The target is a PH domain-containing protein from Trichoplax.

Target sequence: MEESGNSHKEGWLYKRHSNFVAHKWKKLWFRLKDTKLYYGESEQDLIKSLELEGCELAESSIDKKEFCFCIKPHKSKRIYYIHACNRDDQNEWMQAICFAKATGNTTDQSQACIIQ

Starting minibinder: SKLAKLKRKKKEVKKAHRNKKKEFREARKMLRYMSKRRLKRARKKGDKKAIKKIKKKGRRYDRMLRRLEQAAKKNFLKKMSKIKKKMRKVKKQQ

Predicted structure:
């Protein structure tokens, strides 16, 4: 089979839910499409998203969680902590996110390039 | 002046392109680092099927990143050409 072109990845991950009272890791469905990472409580209810363009991506050991990585969106003070089910899954997610954040302006030109 | 604004835009487009090239270099470095780690683990397990899959995916990422780099370069050249045309028009009108 020839390569499909763009990376597409979805699946269950755990996201750190932080507030001043407590923190906990919530199981959520994530879907990577283009430069956005969508997530929600099920694959039918992906009601939230974060923009990956310009983000910082790194491994993390917060709460001593294994297979953890973090995403800091561009011009945001919020850091998203996510852990996978195993090391290979963590690596696959980080590779896909790394590629997605690199796609920058290549998918959409300025309005000056659109002729209607 | 109109010409001064166009010169500033030209500098901004050049700076944005330099930053994008840096982003592609860093992405390539991280993707290769992750592939190397996965290969090391698969080789220790003697998992030949996993080794083949990891290598194939790494080559796929390299090809896709090269296409993105080419598209970004074409976009940059197009923007520069449009700015240069506008600068010529402004000079003619002054």
């Amino acid at each position: 089979m020839e390569e499909s072109g763009n990376s597409h990845k979805e699946g269950w991950l755990y996201k750190r839910h932080s507030n001043f009272v407590a923190h906990k890791w919530k199981k959520l469905w994530f879907r990577l499409k283009d430069t956005k990472l969508y997530y929600g409580e099920s694959e039918q209810d992906l009601i939230k998203s974060l923009e990956l363009e310009g983000c910082e991506l790194a491994e993390s050991s917060i709460d001593k969680k294994e297979f953890c990585f973090c995403i800091k969106p561009h011009k945001s003070k919020r850091i998203y902590y996510i852990h996978a089910c195993n090391r290979d899954d963590q690596n696959e997610w980080m590779q896909a996110i790394c590629f997605a954040k690199a796609t920058g302006n290549t998918t959409d030109q300025s309005q000056a390039c659109i002729i209607q | 002046s109109k010409l001064a604004k166009l010169k500033r835009k030209k500098k901004e487009v050049k700076k944005a392109h330099r930053n994008k090239k840096k982003e592609f270099r860093e992405a390539r470095k991280m993707l290769r680092y992750m592939s190397k780690r996965r290969l090391k683990r698969a080789r220790k397990k003697g998992d030949k099927k996993a080794i083949k899959k990891i290598k194939k995916k790494g080559r796929r990422y390299d090809r896709m990143l090269r296409r993105l780099e080419q598209a970004a370069k074409k976009n940059f050249l197009k923007k520069m050409s449009k700015i240069k045309k506008k600068m010529r028009k402004v000079k003619k009108q002054q």

All structures and binding effects here were predicted from computer-generated interfaces, not measured.

## Variant 1: Y61L/L65Y

In the starting design, Y61 on the binder's second helix rested against target Q95 and F99, while L65 only grazed F99 and A102. The predicted effect of Y61L/L65Y on binding was a large reduction.

Y65 reached target F99, but L61 had no stable contact and the binder shifted. Moving the aromatic ring one turn along the helix apparently did not replace its original packing.

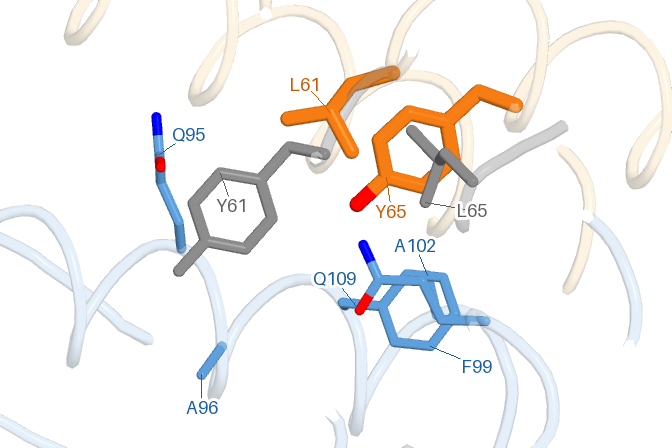
Y61L/L65Y near target Q95, F99 and A102, with old side chains gray, new ones orange and target residues blue. Dashes in these pictures mark polar contacts in a single prediction; a bond that most other predictions lack is treated as absent in the text.

## Variant 2: F24Y/A27Q/N75S

On the binder's first helix, F24 brushed target A102 and T106, and A27 brushed C98 and A102. N75 had no lasting contact. Introducing F24Y/A27Q/N75S brought a steep decline in predicted binding.

No reliable pose emerged, so contacts cannot explain the result. One possibility is that glutamine was too large for the space at 27.

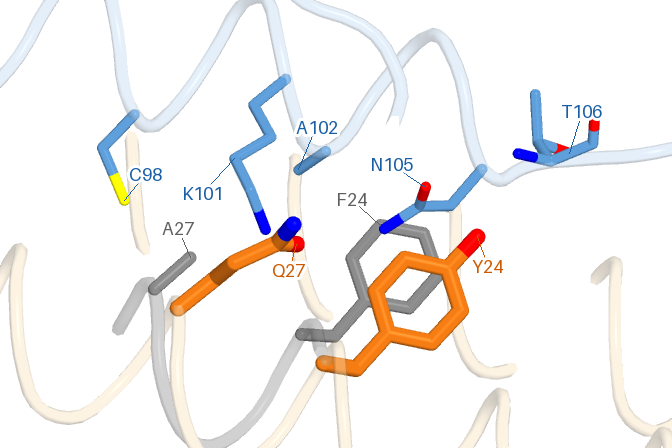
F24Y/A27Q near target C98, A102 and T106.

## Variant 3: R41K/K57M/K79R

Binder R41 lay against target R87 and formed a salt bridge with D88, while K57 and K79 had no regular partners. Here's what R41K/K57M/K79R did: it lowered predicted affinity.

R79 gained a salt bridge to target D108 and M57 stayed unengaged, but K41 hardly reached D88. Arginine's longer reach and flat charged group may suit position 41 better.

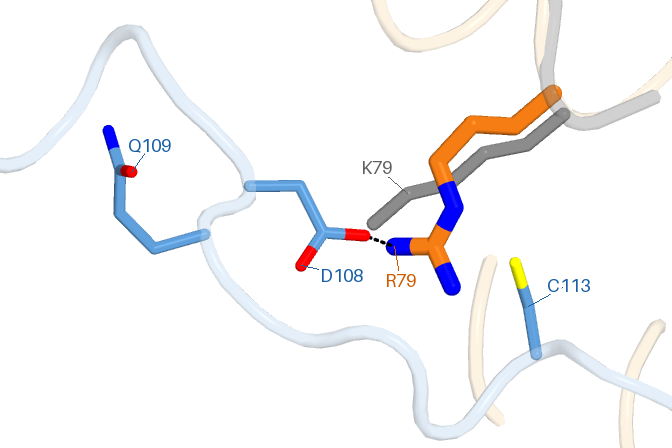
K79R near target D108, Q109 and C113.

## Variant 4: A16L/R60W

Binder A16 made no consistent contact, and R60 leaned on target E3. Given A16L/R60W, predicted binding rose, and this variant became the running best.

L16 packed against target Q111, and W60 against F99. Both changes added hydrophobic surface, and tryptophan is a natural neighbor for an exposed phenylalanine, though either change could have supplied the gain.

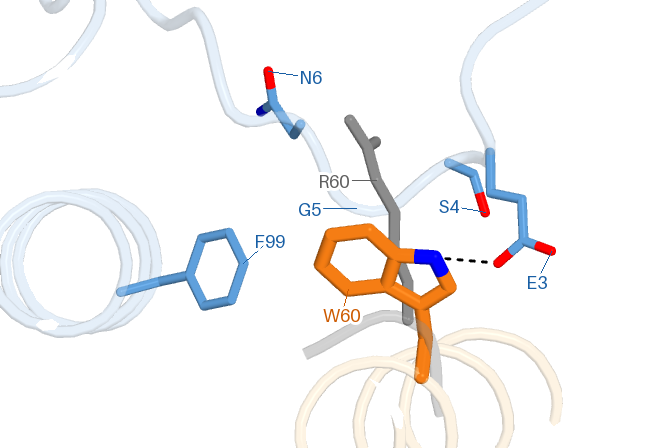
R60W near target E3, G5 and F99.

## Variant 5: K20L/K57N

Binder K20 held a target loop through hydrogen bonds with N105 and the T107 backbone, plus a salt bridge to D108. K57 skimmed G5 and N6. Judged against the running best, the computed effect of K20L/K57N was a large reduction in binding.

The pose moved, L20 kept only packing on target N105, and N57 made glancing contacts. Leucine's side chain offers neither charge nor hydrogen bonds, which probably mattered beside this polar loop.

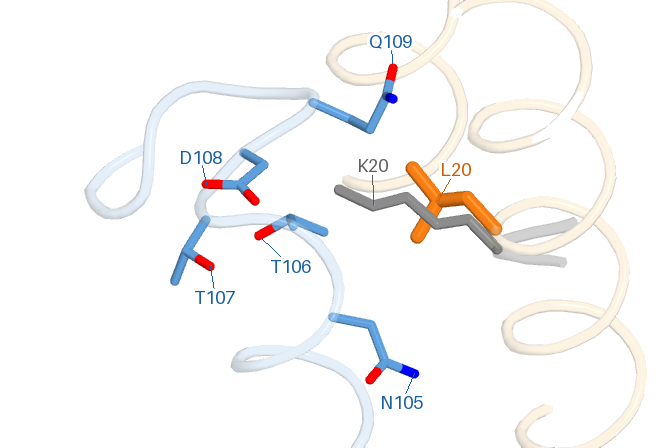
K20L near target N105, T107 and D108.

## Variant 6: F24L/L31A/K45L

Binder F24 sat against target N105, L31 packed on Q95 and C98, and K45 paired with D88. Introducing F24L/L31A/K45L produced a sharp decline in modelled binding.

The binder shifted, with L24 just grazing target A102, A31 scarcely reaching Q95 and L45 losing the salt bridge. Alanine probably left the middle of the interface underfilled, although the other losses may have contributed.

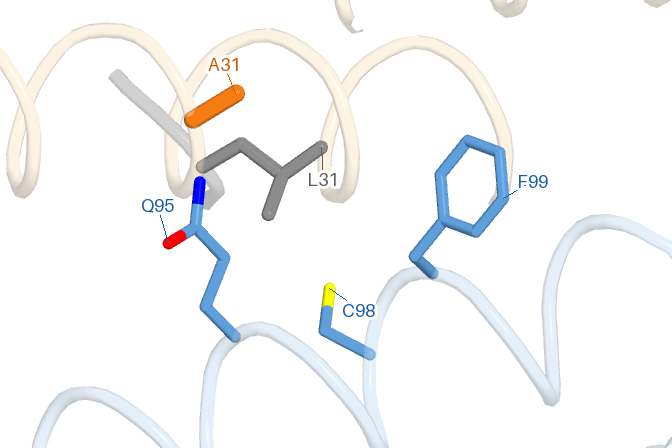
L31A near target Q95, C98 and F99.

## Variant 7: L31Y/K86A

Besides its packing, binder L31 made a backbone hydrogen bond to target Q95. K86 lightly touched I115. Here's what L31Y/K86A did: it greatly lowered predicted affinity.

The complex had no trustworthy pose to inspect. Tyrosine may have been too bulky for the spot leucine occupied against the target helix.

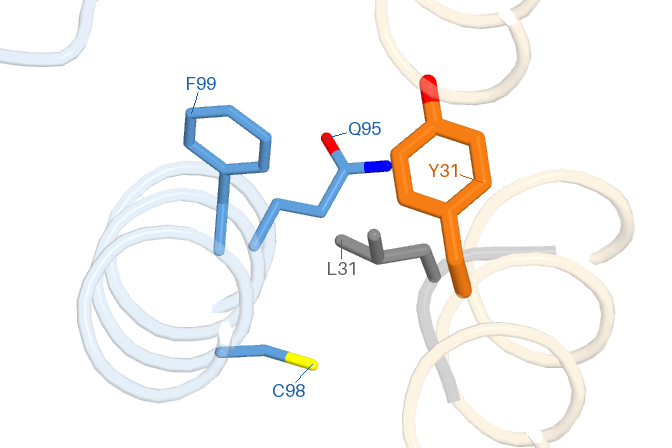
L31Y, laid onto the earlier design's pose, near target Q95, C98 and F99.

## Variant 8: F24M/A27K

Binder F24 rested on target N105, and A27 sat just within reach of C98 and A102. Predicted binding, given F24M/A27K, dropped steeply.

K27 packed on target A102, but M24 found no partner, and the shifted binder lost K20's hold on N105. As with glutamine, a long side chain at 27 may have prevented the helices from sitting close.

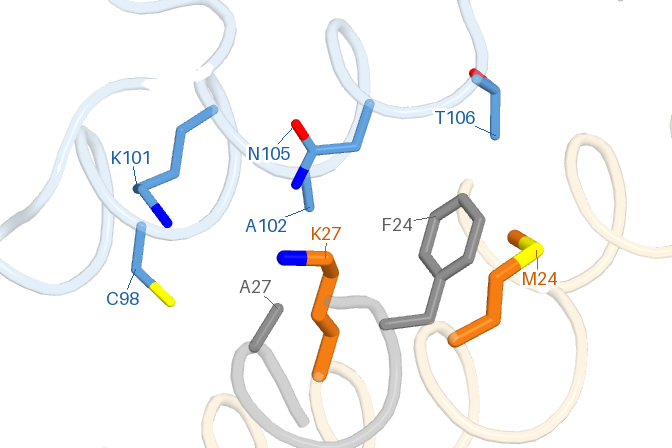
F24M/A27K near target C98, A102 and N105.

## Variant 9: E12H/L68I/K79R

Binder L68 covered target F99, A102, T103 and T106. K79 formed a salt bridge with D108, and E12 had no stable partner. The predicted effect of E12H/L68I/K79R, relative to the running best, was a reduction in binding.

I68 retained only target F99 and T103, R79 lost the bridge, and H12 remained unengaged. Isoleucine branches closer to the backbone than leucine and may have fitted this patch less well.

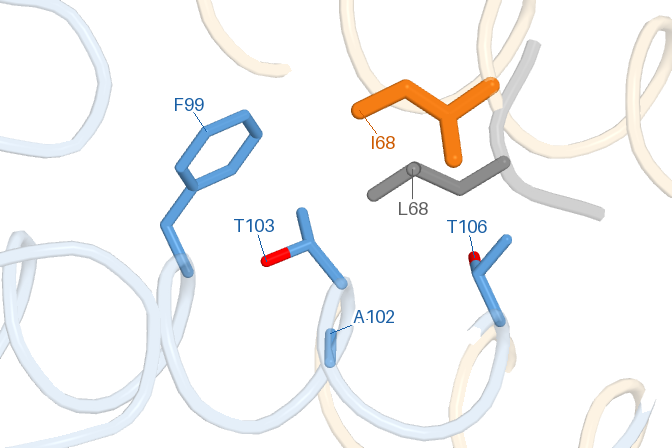
L68I near target F99, A102, T103 and T106.

## Variant 10: M34N/L65Y

Binder M34 lay across target N91, M94 and Q95, while L65 brushed A102. Introducing M34N/L65Y gave no real shift in predicted binding.

In an altered pose, N34 hydrogen-bonded to the backbone of target N91, and Y65 packed on F99. These gains may have offset the lost methionine packing. Since Y65 was tolerated here, losing Y61 looks the likelier problem in variant 1.

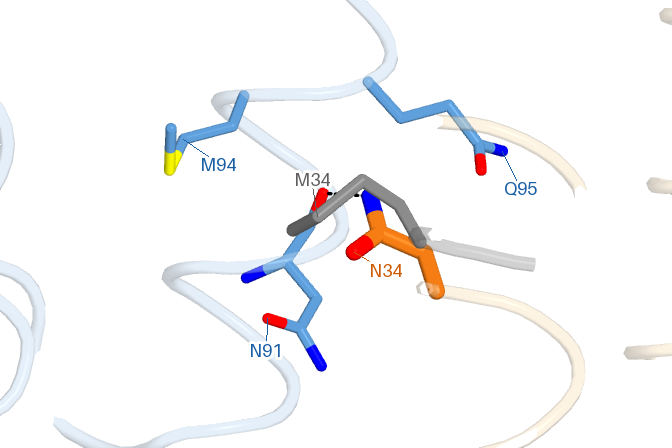
M34N near target N91, M94 and Q95.

## Variant 11: F24Y/R37K/R63F

Binder F24 touched target N105, and R37 paired with E59 while sitting near the like-charged R87. R63 had no lasting contact. Here's what F24Y/R37K/R63F did: it left predicted affinity about the same.

K37 kept the salt bridge without the close approach to target R87, Y24 packed on N105 and T106, and F63 found no partner. Tolerance of Y24 points toward A27Q as the trouble in variant 2, without proving it.

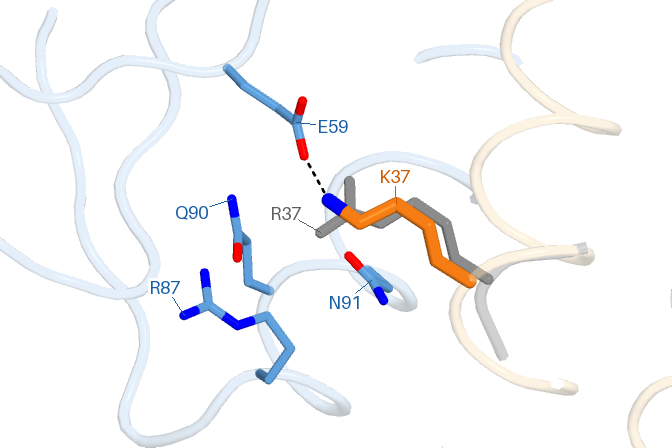
R37K near target E59 and R87.

## Variant 12: E23Q/F24L

Binder E23 and F24 both leaned on target N105. With E23Q/F24L, computed binding stayed roughly level.

The pose changed: Q23 hydrogen-bonded to target T106 and the K101 backbone, L24 grazed A102, and K20 traded N105 for the backbone of A102 and G104. The loop seemed to accept either arrangement, with no need for a ring at 24.

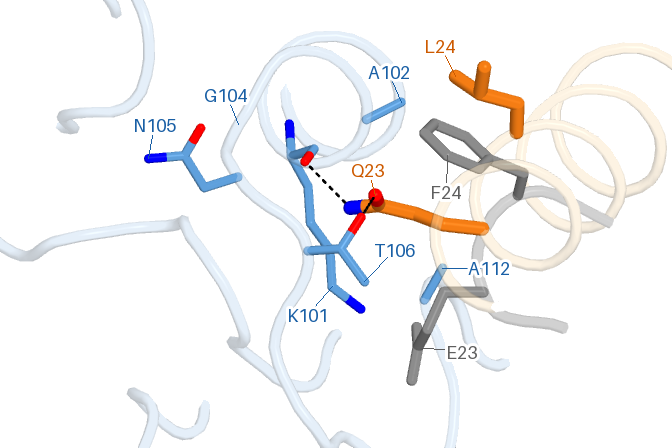
E23Q/F24L near target K101, A102, N105 and T106.

## Variant 13: K9E/L31F

Binder K9 packed on target I114, and L31 on Q95 and C98. Against the running best, the predicted effect of K9E/L31F was a large reduction in binding.

E9 lost its contact, as did binder R38 its packing on target E92. Yet F31 kept leucine's partners and added F99, so the contacts do not readily explain so large a fall. Leucine's shape may matter, though every replacement at 31 came with other changes.

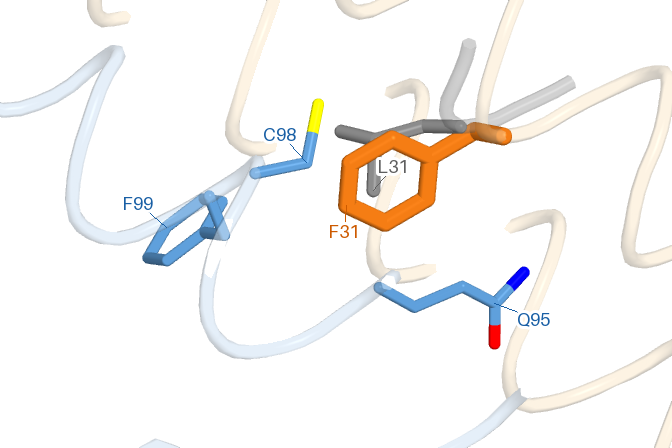
L31F near target Q95, C98 and F99.

## Variant 14: R37F/L68M/A72V

Binder R37 bridged to target E59, L68 spanned F99, A102, T103 and T106, and A72 had no regular contact. Introducing R37F/L68M/A72V led to a major decline in expected binding.

The binder moved. F37 packed on target R87 but could not pair with E59, M68 held only T103, and V72 stayed unengaged. Losing both a charge pair and broad leucine packing plausibly explains the fall.

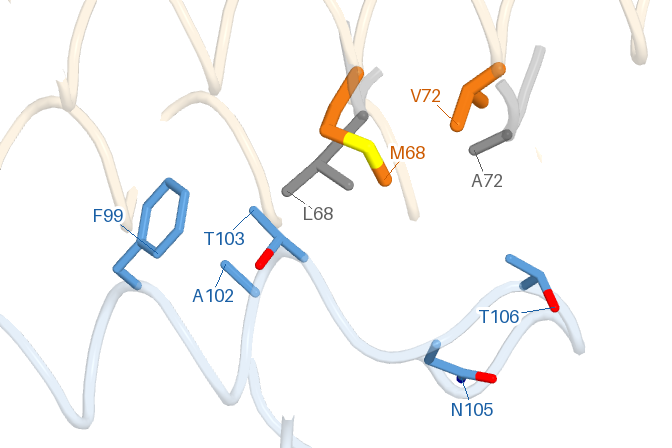
L68M/A72V near target F99, A102, T103 and T106.

## Variant 15: R37K/R38Q/M87V

Binder R37 sat by target E59 and R87. R38 packed on N91, bridged to E92 and hydrogen-bonded to Q95, while binder M87 had no stable contact. Here's what R37K/R38Q/M87V did: it raised predicted affinity, making this the new running best.

K37 kept target E59, which binder Y33 now also engaged by packing and a hydrogen bond. Q38 retained only N91, and V87 had no partner. Less crowding of positive charge may have helped, but R37K had appeared in a neutral variant, and the contacts leave the gain partly unexplained.

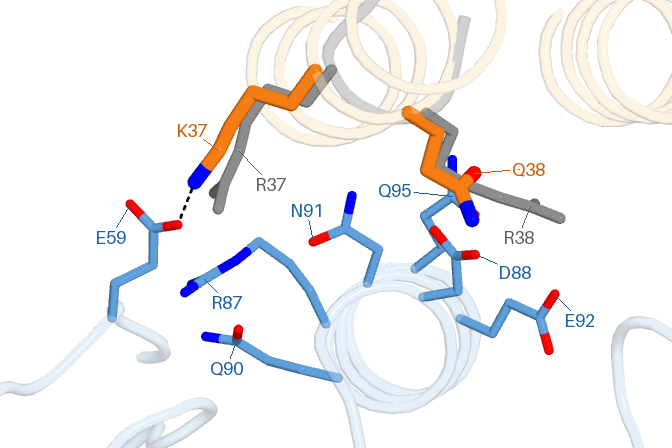
R37K/R38Q near target E59, R87, N91 and E92.

## Variant 16: E12F/A27G/R63H

Binder A27 lightly touched target C98 and A102, while E12 and R63 had no consistent partners. Modelled binding, given E12F/A27G/R63H, dropped.

G27 kept the same faint contacts and F12 and H63 added none, but binder K20 and F24 lost target N105. Glycine's flexibility may have loosened the first helix.

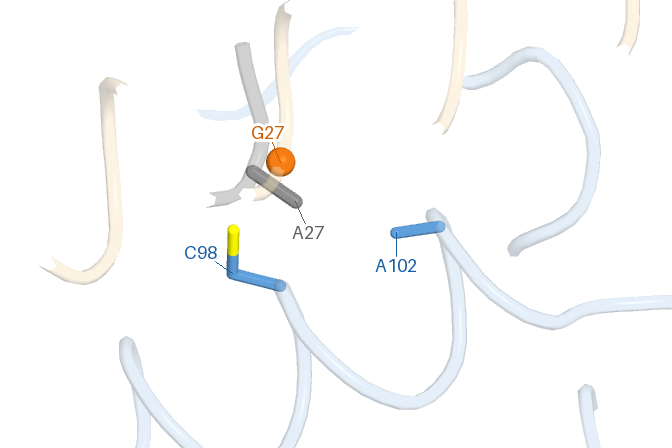
A27G near target C98 and A102.

## Variant 17: E23L/F24L/M34L

Binder E23 touched target N105, F24 touched N105 and T106, and M34 covered N91, M94 and Q95. The predicted effect of E23L/F24L/M34L on binding was an improvement, and this variant became the running best.

In a shifted pose, L23 packed on target K101, A102 and T106, while L24 only brushed A102. L34 kept methionine's partners and added a backbone hydrogen bond to N91. Binder K20 bonded to the backbone of target A102 and G104. Since F24L had appeared in a similar rearrangement without benefit, hydrophobic packing at 23 or 34 is the likelier source.

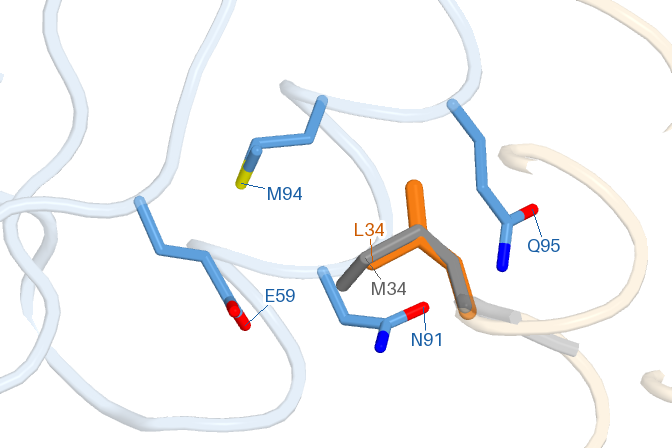
M34L near target N91, M94 and Q95.

## Variant 18: S1G/K86R

Neither S1, at the binder's tip, nor K86, late in its second helix, had lasting target contact. Introducing S1G/K86R brought no appreciable shift in predicted binding.

The replacements were equally unengaged, probably because both lay outside the main interface.

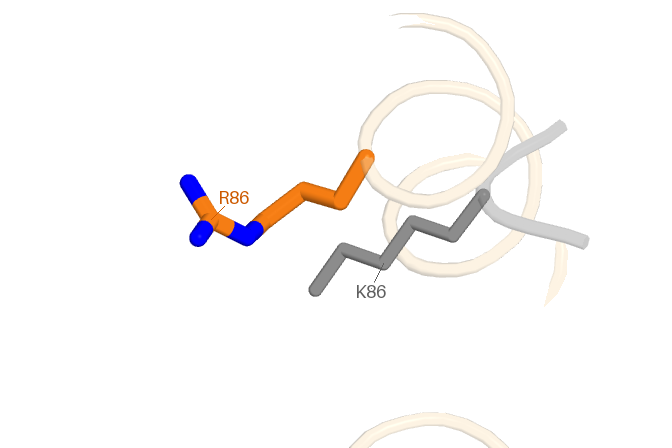
K86R, with no target residue close enough to be drawn.

## Variant 19: K79A/K86R/K91R

Binder K79, K86 and K91 all lacked stable partners in the running best. Here's what K79A/K86R/K91R did: it kept predicted affinity essentially unchanged.

R86 grazed target Q116, and the other replacements made no regular contact. This end of the second helix seemed to contribute little.

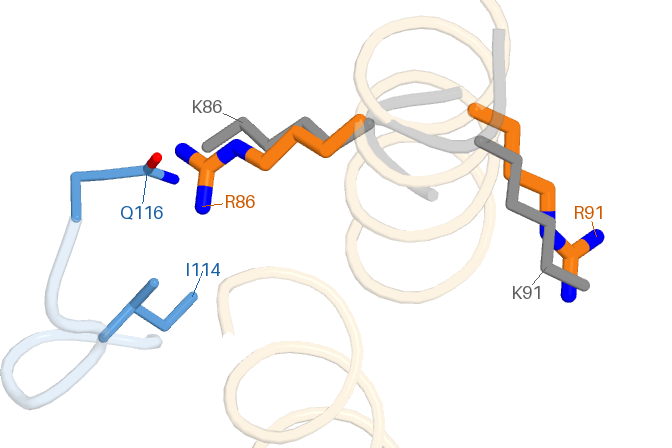
K86R/K91R near target I114 and Q116, with the old binder laid onto the new pose.

## The final design

The best design overall was variant 17, carrying A16L/E23L/F24L/M34L/R37K/R38Q/R60W/M87V. Its predicted binding was far better than the start's, and its interface was modelled with confidence.

Final sequence: SKLAKLKRKKKEVKKLHRNKKKLLREARKMLRYLSKKQLKRARKKGDKKAIKKIKKKGRWYDRMLRRLEQAAKKNFLKKMSKIKKKVRKVKKQQ

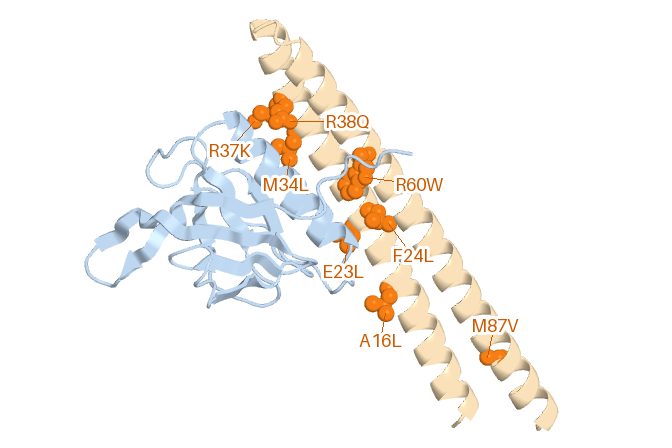
The final complex, with the target pale blue, the binder pale orange and side chains that differ from the start as orange spheres.

## What this target wants

The predictions favored hydrophobic packing along the target helix from N91 to T103. On the binder's first helix, that meant leucines at 23, 31 and 34, with M30 against target C98. On the second, Y61, M64 and L68 gathered around target F99, while W60 ended up against G5.

At the edges, they favored polar side chains: binder K20 donating hydrogen bonds to the target backbone at A102 and G104, Y33 and K37 engaging target E59, Q38 meeting N91 and Q95, and R41 pairing with D88. Position 24 tolerated phenylalanine, tyrosine or leucine, and the binder's far ends offered little to gain.

Because changes came in groups, the warnings are inferences. The predictions argued against replacing binder A27 with either a long side chain or glycine, shrinking or enlarging L31, swapping out Y61 or L68, trading R41 for lysine, and removing the positive charge at 20 or 37.